The target was a bacterial nuclear transport factor 2 family protein.

Target sequence: MKAEELAKAWIEGWNAGRPDEIPLAENFVHKSPFGEVRGRSKYLEWVKPLAAENVTDLRVQRLMGSDQEAVIHFIMMTPNGPVDCCDWVVCNDGQISAIHSFYDASGLDTSG

Starting nanobody (numbered sequentially along the chain, as is the target): EVQLVESGGGLVQAGGSLRLSCVASGITLSLYGTAWYRQPPGNERDWVATIPGNLPYYADSVKGRFTVSRDNAKNTLYLQMNSLEPEDTATYYCWDVENDIWGQGTLVTVSS

A model of the two together, with the target as the first chain:
């Protein structure tokens, strides 16, 4: 799979509530403004109850990529309103090896 | 030394309340996410509650009775448990996903 197809699979897997079906590499890394998680198994253990308890609605706006990397702009619909997100997708051997998620985290700071 | 220490467990009668604490030292509790799990005697560890950033999520069995929260100034995760039932009897653990660290647990026993 090329990186654009894998980026779509990333969004579709989350929207379907089945993040375990996304082609993630064993050494997968997920990074966000709040930190990172390393390892496919650990990431899936972390997100599995979230996917089960939450209706995920990610609305793709724009997608650009090369064979090995893609950037996907989407709107994440949350109870607190829409969040504009950009995920940088890195791929290796037909699998996603890294996601770096960018979004405005200033309102999500727990300082208040 | 990096560790998570749970406290606040004990013996309580059905219908009662307990507040558990998970204090981190050597690290800052991850804003990426932290979670409460529990292991009933002789059973597998079950997910209880997760709080990525400040958005709490709960297992169906505890919704409306348990509240997860965090106090960043005290580097502490809390679990307020109300309307306790004998089925809530378990050792309760906190997990910081980014650092991949579990606490040693605190025992909660709910008698009928």
């Amino acid at each position: 799979m090329k990186a654009e197809e894998l980026a779509k699979a990333w969004i579709e897997g989350w929207n379907a509530g089945r993040p375990d079906e996304i082609p993630l590499a064993e050494n997968f890394v997920h990074k966000s403004p709040f930190g990172e998680v390393r390892g496919r198994s650990k990431y899936l253990e972390w997100v599995k109850p979230l996917a089960a308890e939450n209706v995920t609605d990610l609305r793709v706006q724009r997608l650009m990529g090369s064979d090995q990397e893609a950037v996907i702009h989407f709107i994440m619909m949350t109870p607190n309103g829409p969040v504009d997100c950009c995920d940088w997708v890195v791929c290796n051997d037909g699998q996603i090896s890294a996601i770096h998620s960018f979004y405005d985290a200033s309102g999500l700071d727990t300082s208040g | 030394e990096v560790q998570l220490v749970e406290s606040g467990g004990g013996l309580v009668q059905a219908g009662g309340s307990l507040r558990l604490s998970c204090v981190a030292s050597g690290i800052t509790l991850s804003l990426y996410g932290t979670a409460w799990y529990r292991q009933p005697p002789g059973n597998e560890r079950d997910w209880v509650a997760t709080i990525p950033g400040n958005l709490p999520y709960y297992a169906d069995s505890v919704k409306g009775r348990f509240t997860v929260s965090r106090d960043n100034a005290k580097n502490t995760l809390y679990l307020q448990m109300n309307s306790l039932e004998p089925e809530d009897t378990a050792t309760y653990y906190c997990w910081d996903v980014e650092n991949d660290i579990w606490g040693q647990g605190t025992l909660v026993t709910v008698s009928s």

All structures and binding outcomes below are computational predictions, and none was measured.

## Variant 1: L31H

The L31H mutation was predicted to hurt binding severely. In the starting design, Leu31 of CDR1 lay against target Phe34 and Thr110. With histidine there, the complex could not be modelled reliably, so no new contacts could be assigned. A polar imidazole ring may be a poor substitute for an aliphatic side chain beside Phe34. The starting sequence remained the working design.

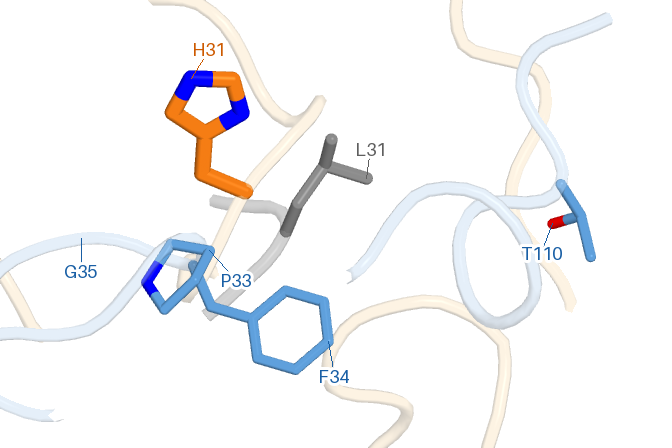
L31H near target Phe34 and Thr110, with the old side chain in gray, the new one in orange and target residues in blue. Dashes in these pictures mark polar contacts in a single prediction; the text counts only contacts that most of the models share.

## Variant 2: Y57R+Y58W

The binder bearing Y57R+Y58W fell far below the working design in predicted binding. In CDR2, Tyr57 had rested on target Leu50 and Asn54, while Tyr58 only grazed target Glu53. No dependable binding mode emerged for the variant. Placing a charged arginine against Leu50 was a plausible cause, although the added bulk at position 58 could also have contributed. Neither mutation was kept.

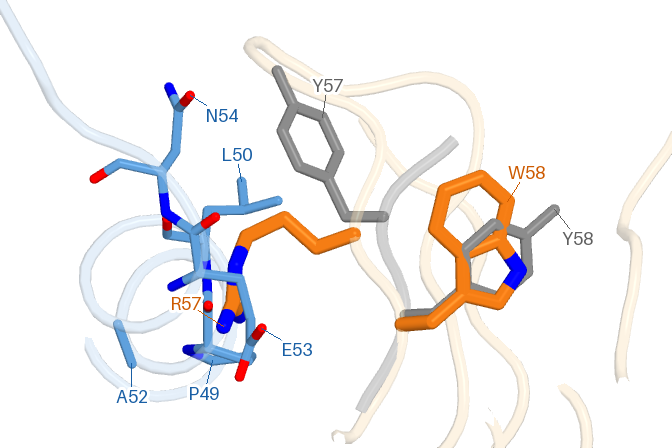
Y57R+Y58W laid onto the earlier design's pose, near target Leu50, Glu53 and Asn54.

## Variant 3: Y32K

The prediction for Y32K was much poorer binding. Tyr32 of CDR1 had hydrogen-bonded to target His30 and contacted Phe34, Gly35, Glu36, Val37 and Trp46, while its backbone formed a hydrogen bond with that of Phe34. The lysine variant could not be placed on the target with confidence. A flexible, charged chain probably could not replace a ring that both filled this site and presented a hydroxyl group. Tyr32 was retained.

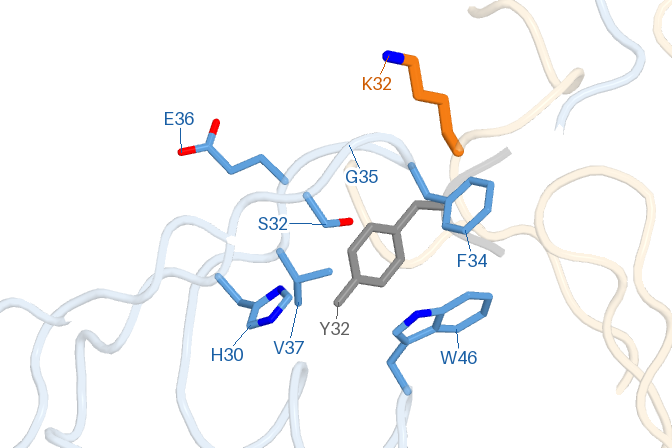
Y32K among target His30, Phe34, Gly35, Glu36, Val37 and Trp46.

## Variant 4: T50M+W95M

The T50M+W95M change was predicted to weaken binding. In CDR2, Met50 kept the threonine's contacts with target Trp46 and Leu50 and added Pro49. In CDR3, Trp95 had spanned target Lys42, Glu45 and Trp46 along a helix, whereas Met95 reached only Trp46.

Binder Ala35, Leu55 and Tyr57 gained contacts, but binder Tyr32 lost target Trp46 and binder Val97 lost target Val37. Removal of the broad indole surface may have outweighed the gains, though the two mutations were not separated. Both were discarded.

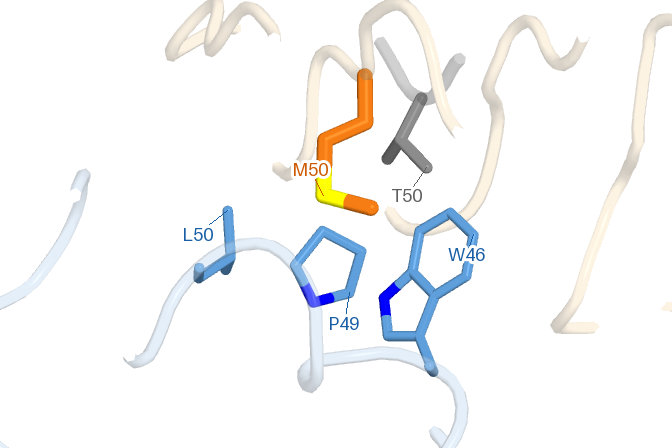
T50M beside target Trp46, Pro49 and Leu50.

## Variant 5: Y32V+Y57M

The binder bearing Y32V+Y57M underperformed the working design in the predictions. Val32 made only marginal contact with target Phe34, forfeiting the tyrosine's hydrogen bonds and its other contacts. Met57 still met target Leu50 but no longer target Asn54. The nanobody shifted on the target, and its Leu31 came away from Phe34. Valine was probably too short to occupy the tyrosine's site, although the methionine may have shared responsibility. The working design was unchanged.

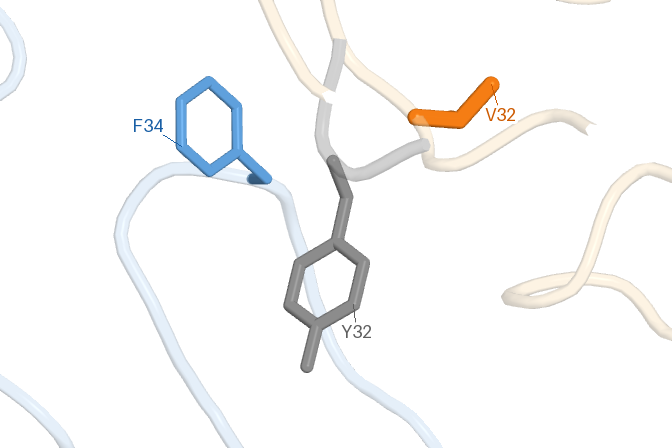
Y32V near target Phe34, with the old binder laid onto the new pose.

## Variant 6: L55I

For L55I, the computed result was improved binding. Leu55 of CDR2 had only brushed target Asn80, whereas Ile55 settled against Leu108 in a target loop. Framework residue Trp47 also gained a contact with target Leu50. Because leucine and isoleucine match in size and are both hydrophobic, the benefit presumably came from shape, with the β-branched side chain fitting this edge of the site better. L55I entered the working design.

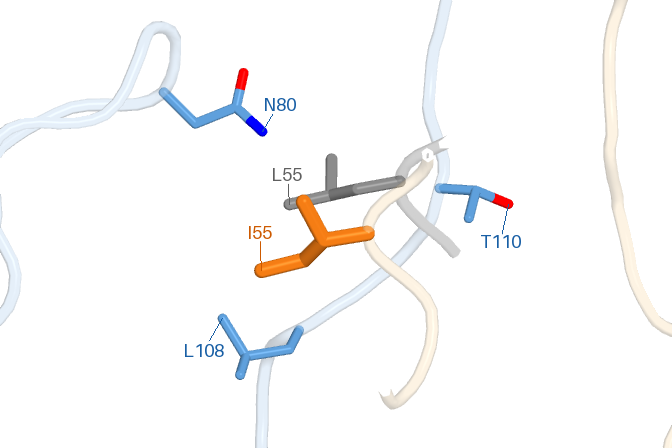
L55I with target Asn80, Leu108 and Thr110.

## Variant 7: L31K+Y32F

The L31K+Y32F change was expected to impair binding greatly. Lys31 preserved the contact with target Phe34 and added Asp109, without forming a salt bridge. Phe32 touched only target Phe34 and Trp46, having lost the hydrogen bond to His30, the backbone bond to Phe34 and the contacts with Ser32 and Gly35 through Val37.

Binder Asn54 gained a backbone hydrogen bond with target Leu108, while binder Thr50 lost target Trp46 and binder Lys63 lost a hydrogen bond to target Glu53. The pattern suggested that the tyrosine hydroxyl helped seat the ring, but an effect of Lys31 could not be excluded. Neither mutation was carried forward.

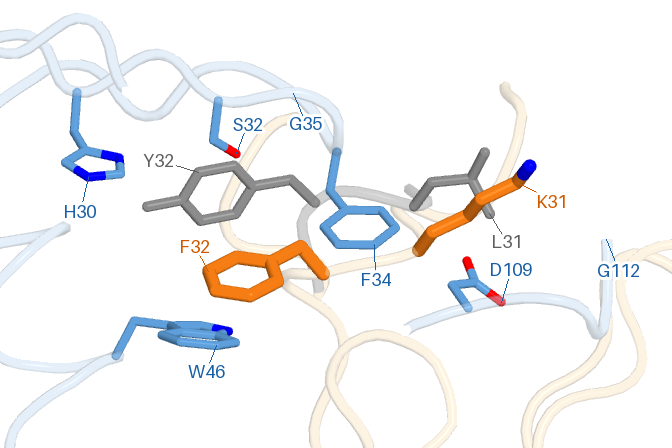
L31K+Y32F near target His30, Phe34, Trp46 and Asp109.

## Variant 8: P52E+Y57F

The binder bearing P52E+Y57F was predicted to outperform the working design. Pro52 of CDR2 had been at the limit of contact with target Trp46, and Glu52 formed a hydrogen bond to it. A carboxylate can accept such a bond from an indole NH, which proline's side chain cannot do. Phe57 maintained the contacts with target Leu50 and Asn54 and added Val55, suggesting that the hydroxyl was dispensable here.

Binder Ala35 and Val97 gained contacts with target Trp46 and Lys42, respectively, while binder Trp47 and Lys63 lost theirs with target Glu53. Either mutation could have supplied the improvement, and both joined the working design.

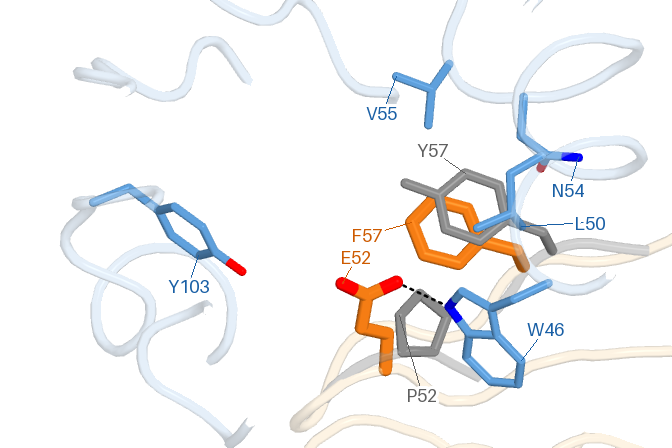
P52E+Y57F with target Trp46, Leu50, Asn54 and Val55.

## Variant 9: G53S+Y58E

With G53S+Y58E, modelled binding improved. In CDR2, Ser53 made a definite contact with target Phe34, which glycine had scarcely reached. Glu58 gave up the backbone hydrogen bond from Tyr58 to target Asn54 and lay only loosely near target Glu53.

Binder Trp47 regained target Glu53, and binder Glu52 now lay against target Trp46 as well as hydrogen-bonding to it. Binder Tyr32 and Phe57 lost target Ser32 and Val55, respectively. Serine may have filled a small gap beside Phe34, but it was not tested alone, and the contacts showed no evident benefit from Glu58. Both mutations were adopted.

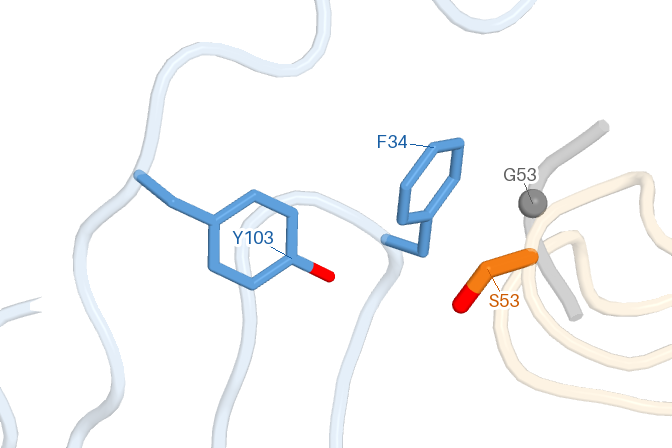
G53S beside target Phe34 and Tyr103.

## Variant 10: L31M+N54S

The L31M+N54S change was approximately neutral for predicted binding. Met31 lay against target Phe34 as leucine had, consistent with tolerance for another nonpolar chain of similar size. In CDR2, Asn54 had contacted target Thr110, while the shorter Ser54 merely skirted Phe34, Leu108 and Asp109. A salt bridge appeared between framework Arg45 and target Glu45, so small gains and losses may have cancelled. The working design kept Leu31 and Asn54.

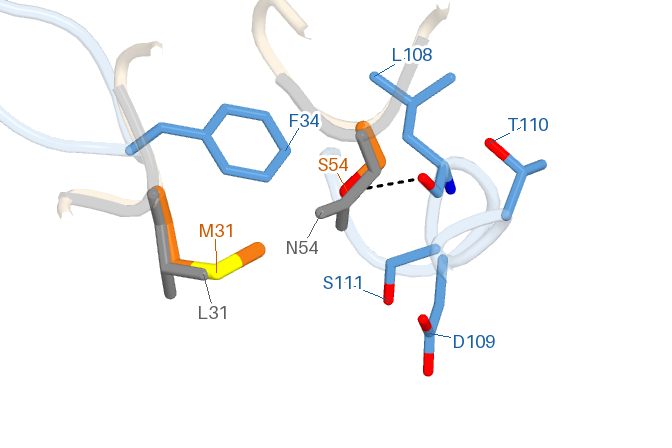
L31M+N54S near target Phe34, Leu108, Asp109 and Thr110.

## Variant 11: Y32E+V97N

The binder bearing Y32E+V97N did far worse than the working design in the calculations. Tyr32 had supplied the hydrogen bond to target His30 and extensive contact around it, and Val97 of CDR3 had nestled among target Val37, Lys42 and Trp46. The variant gave no trustworthy model of the complex. Both mutations put strongly polar groups into positions bordering Val37 and Trp46, where shedding water would probably be costly. Both were rejected.

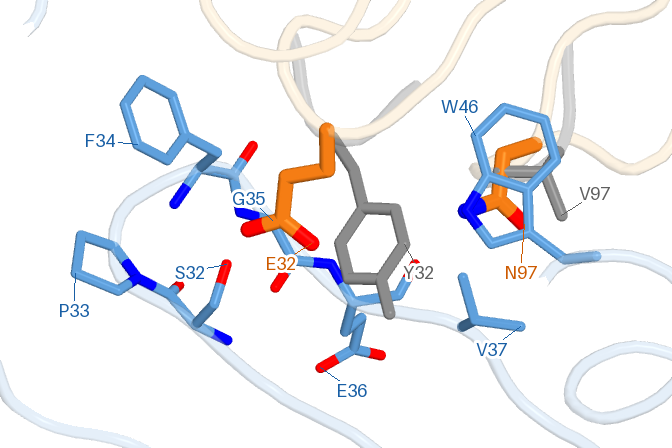
Y32E+V97N laid onto the earlier design's pose, near target Phe34, Glu36, Val37 and Trp46.

## Variant 12: S53I+E58F

The forecast for S53I+E58F was a large loss of binding. Ile53 extended beyond target Phe34 to Tyr103 and Leu108, and Phe58 restored the backbone hydrogen bond to target Asn54. Binder Tyr32, Phe57 and Asn72 also gained interactions.

However, binder Glu52 lost both its hydrogen bond and its close contact with target Trp46, and binder Trp95 lost target Lys42. The bulkier side chains may have displaced CDR2, trading central interactions for less useful peripheral ones. The contribution of each was unresolved, and neither was kept.

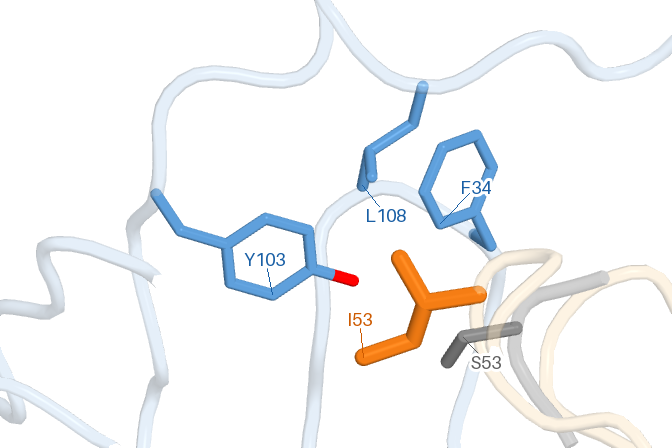
S53I with target Phe34, Tyr103 and Leu108.

## Variant 13: D100E

The D100E mutation was computed to hurt binding markedly. Asp100 of CDR3 had formed a salt bridge with target Lys42. Glu100 still touched that lysine, but the salt bridge was gone and the nanobody had moved. Despite a few new contacts, binder Leu31 lost target Phe34, and binder Tyr32 lost its contact with target His30 and its backbone bond to Phe34. Since the charge was unchanged, the extra methylene probably put the carboxylate out of register. Asp100 was retained.

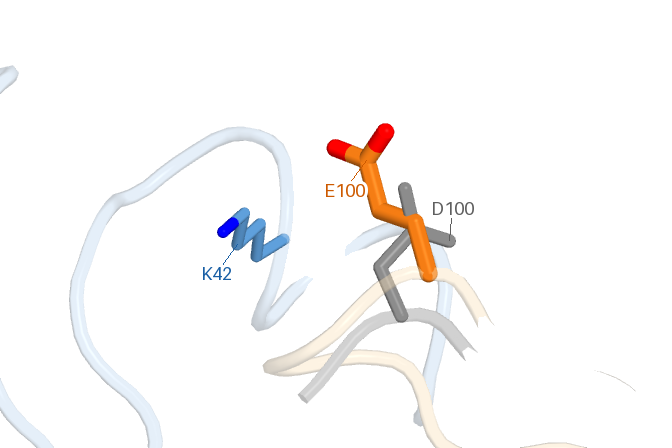
D100E beside target Lys42, with the old binder laid onto the new pose.

## Variant 14: E52Y+W95Q

The binder bearing E52Y+W95Q was expected to bind much more weakly than the working design. Both original residues had engaged target Trp46, Glu52 with a hydrogen bond and Trp95 as part of its coverage of the helix carrying Lys42 and Glu45. The variant's position on the target was too uncertain to assign contacts. Tyrosine may have crowded Trp46, and glutamine offered much less nonpolar surface than tryptophan. The working design stayed as it was.

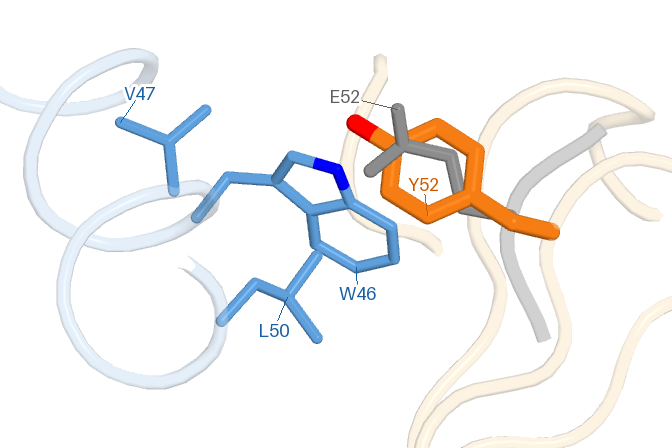
E52Y laid onto the earlier design's pose, near target Trp46, Val47 and Leu50.

## Variant 15: E52R+E58D

For E52R+E58D, the predicted outcome was poorer binding. Arg52 remained against target Trp46 but made no hydrogen bond to it, and binder Ala35 lost its contact with the same residue. Asp58, like glutamate, stayed at the fringe of target Glu53. Arginine's side chain donates hydrogen bonds and cannot replace a carboxylate as an acceptor, making position 52 the likelier, though unisolated, cause. Neither mutation was adopted.

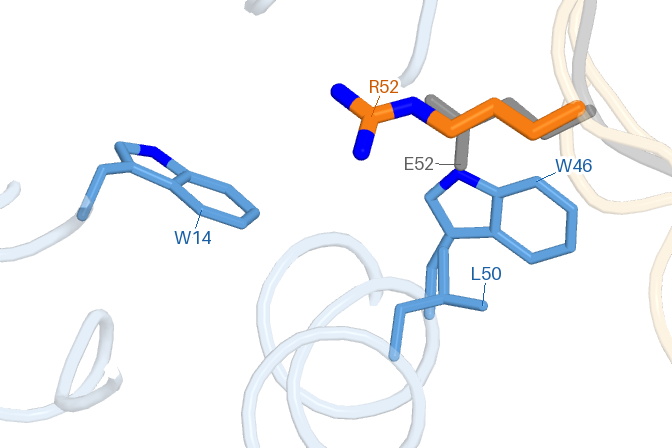
E52R near target Trp14, Trp46 and Leu50.

## Variant 16: T50N+E98H

The T50N+E98H change was predicted to be highly detrimental to binding. Binder Thr50 had contacted target Trp46 and Leu50. Glu98 of CDR3 had lain along target Gly35 and Glu36, hydrogen-bonding to the Glu36 backbone. No credible arrangement of the complex was obtained for the variant. Asparagine lacks threonine's methyl group for that hydrophobic patch, and histidine may have been unable to reproduce the bond to the target strand. Both mutations were discarded.

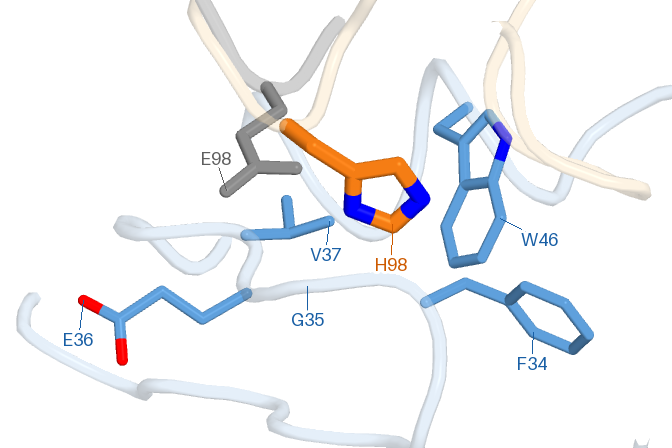
E98H near target Phe34, Gly35, Glu36, Val37 and Trp46.

## Final design and preferences of the target

The best design was variant 9, carrying P52E+G53S+L55I+Y57F+Y58E, all in CDR2. Its interface was modelled with confidence, and its predicted binding was far better than that of the starting nanobody.

Final sequence: EVQLVESGGGLVQAGGSLRLSCVASGITLSLYGTAWYRQPPGNERDWVATIESNIPFEADSVKGRFTVSRDNAKNTLYLQMNSLEPEDTATYYCWDVENDIWGQGTLVTVSS

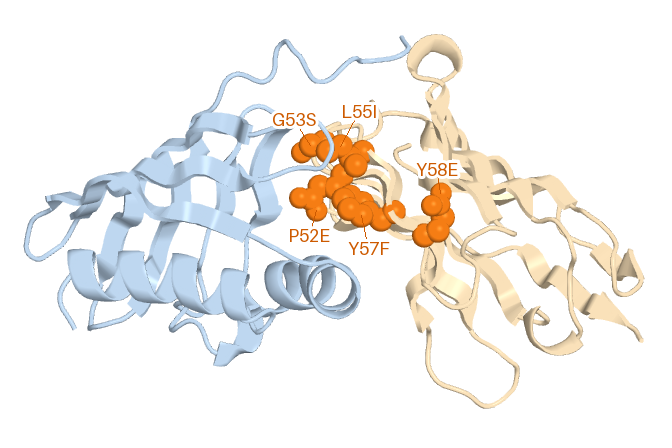
The whole final complex, with the target in pale blue, the binder in pale orange and the side chains that differ from the start as orange spheres.

The predictions favored a binder that surrounded target Trp46 while gripping the neighboring strand from Phe34 to Val37. On the strand side, they favored tyrosine at binder position 32, with its hydrogen bond to target His30, and every variant replacing it lost ground. Glu98 bound the strand's backbone, and target Phe34 was best served by leucine or methionine at binder position 31 and a small residue such as serine at 53.

Along the target helix, the preferred binder residues were tryptophan at 95, valine at 97, threonine at 50 and a hydrogen-bond acceptor such as glutamate at 52, all touching Trp46. Binder Trp47 and an aromatic ring at 57 covered target Leu50, and aspartate at 100 paired with target Lys42. Isoleucine was favored over leucine at binder position 55, although its contact with target Leu108 did not persist in the final model.

Single mutations argued against histidine at binder position 31, lysine at 32 and glutamate at 100. Paired mutations, less conclusively, argued against shrinking Trp95, adding bulk at 53 and 58, placing arginine at 52 or 57, and introducing more polar side chains at 50 or 97. Extra peripheral contacts were not predicted to compensate for disturbing the interactions around target His30, Lys42 and Trp46.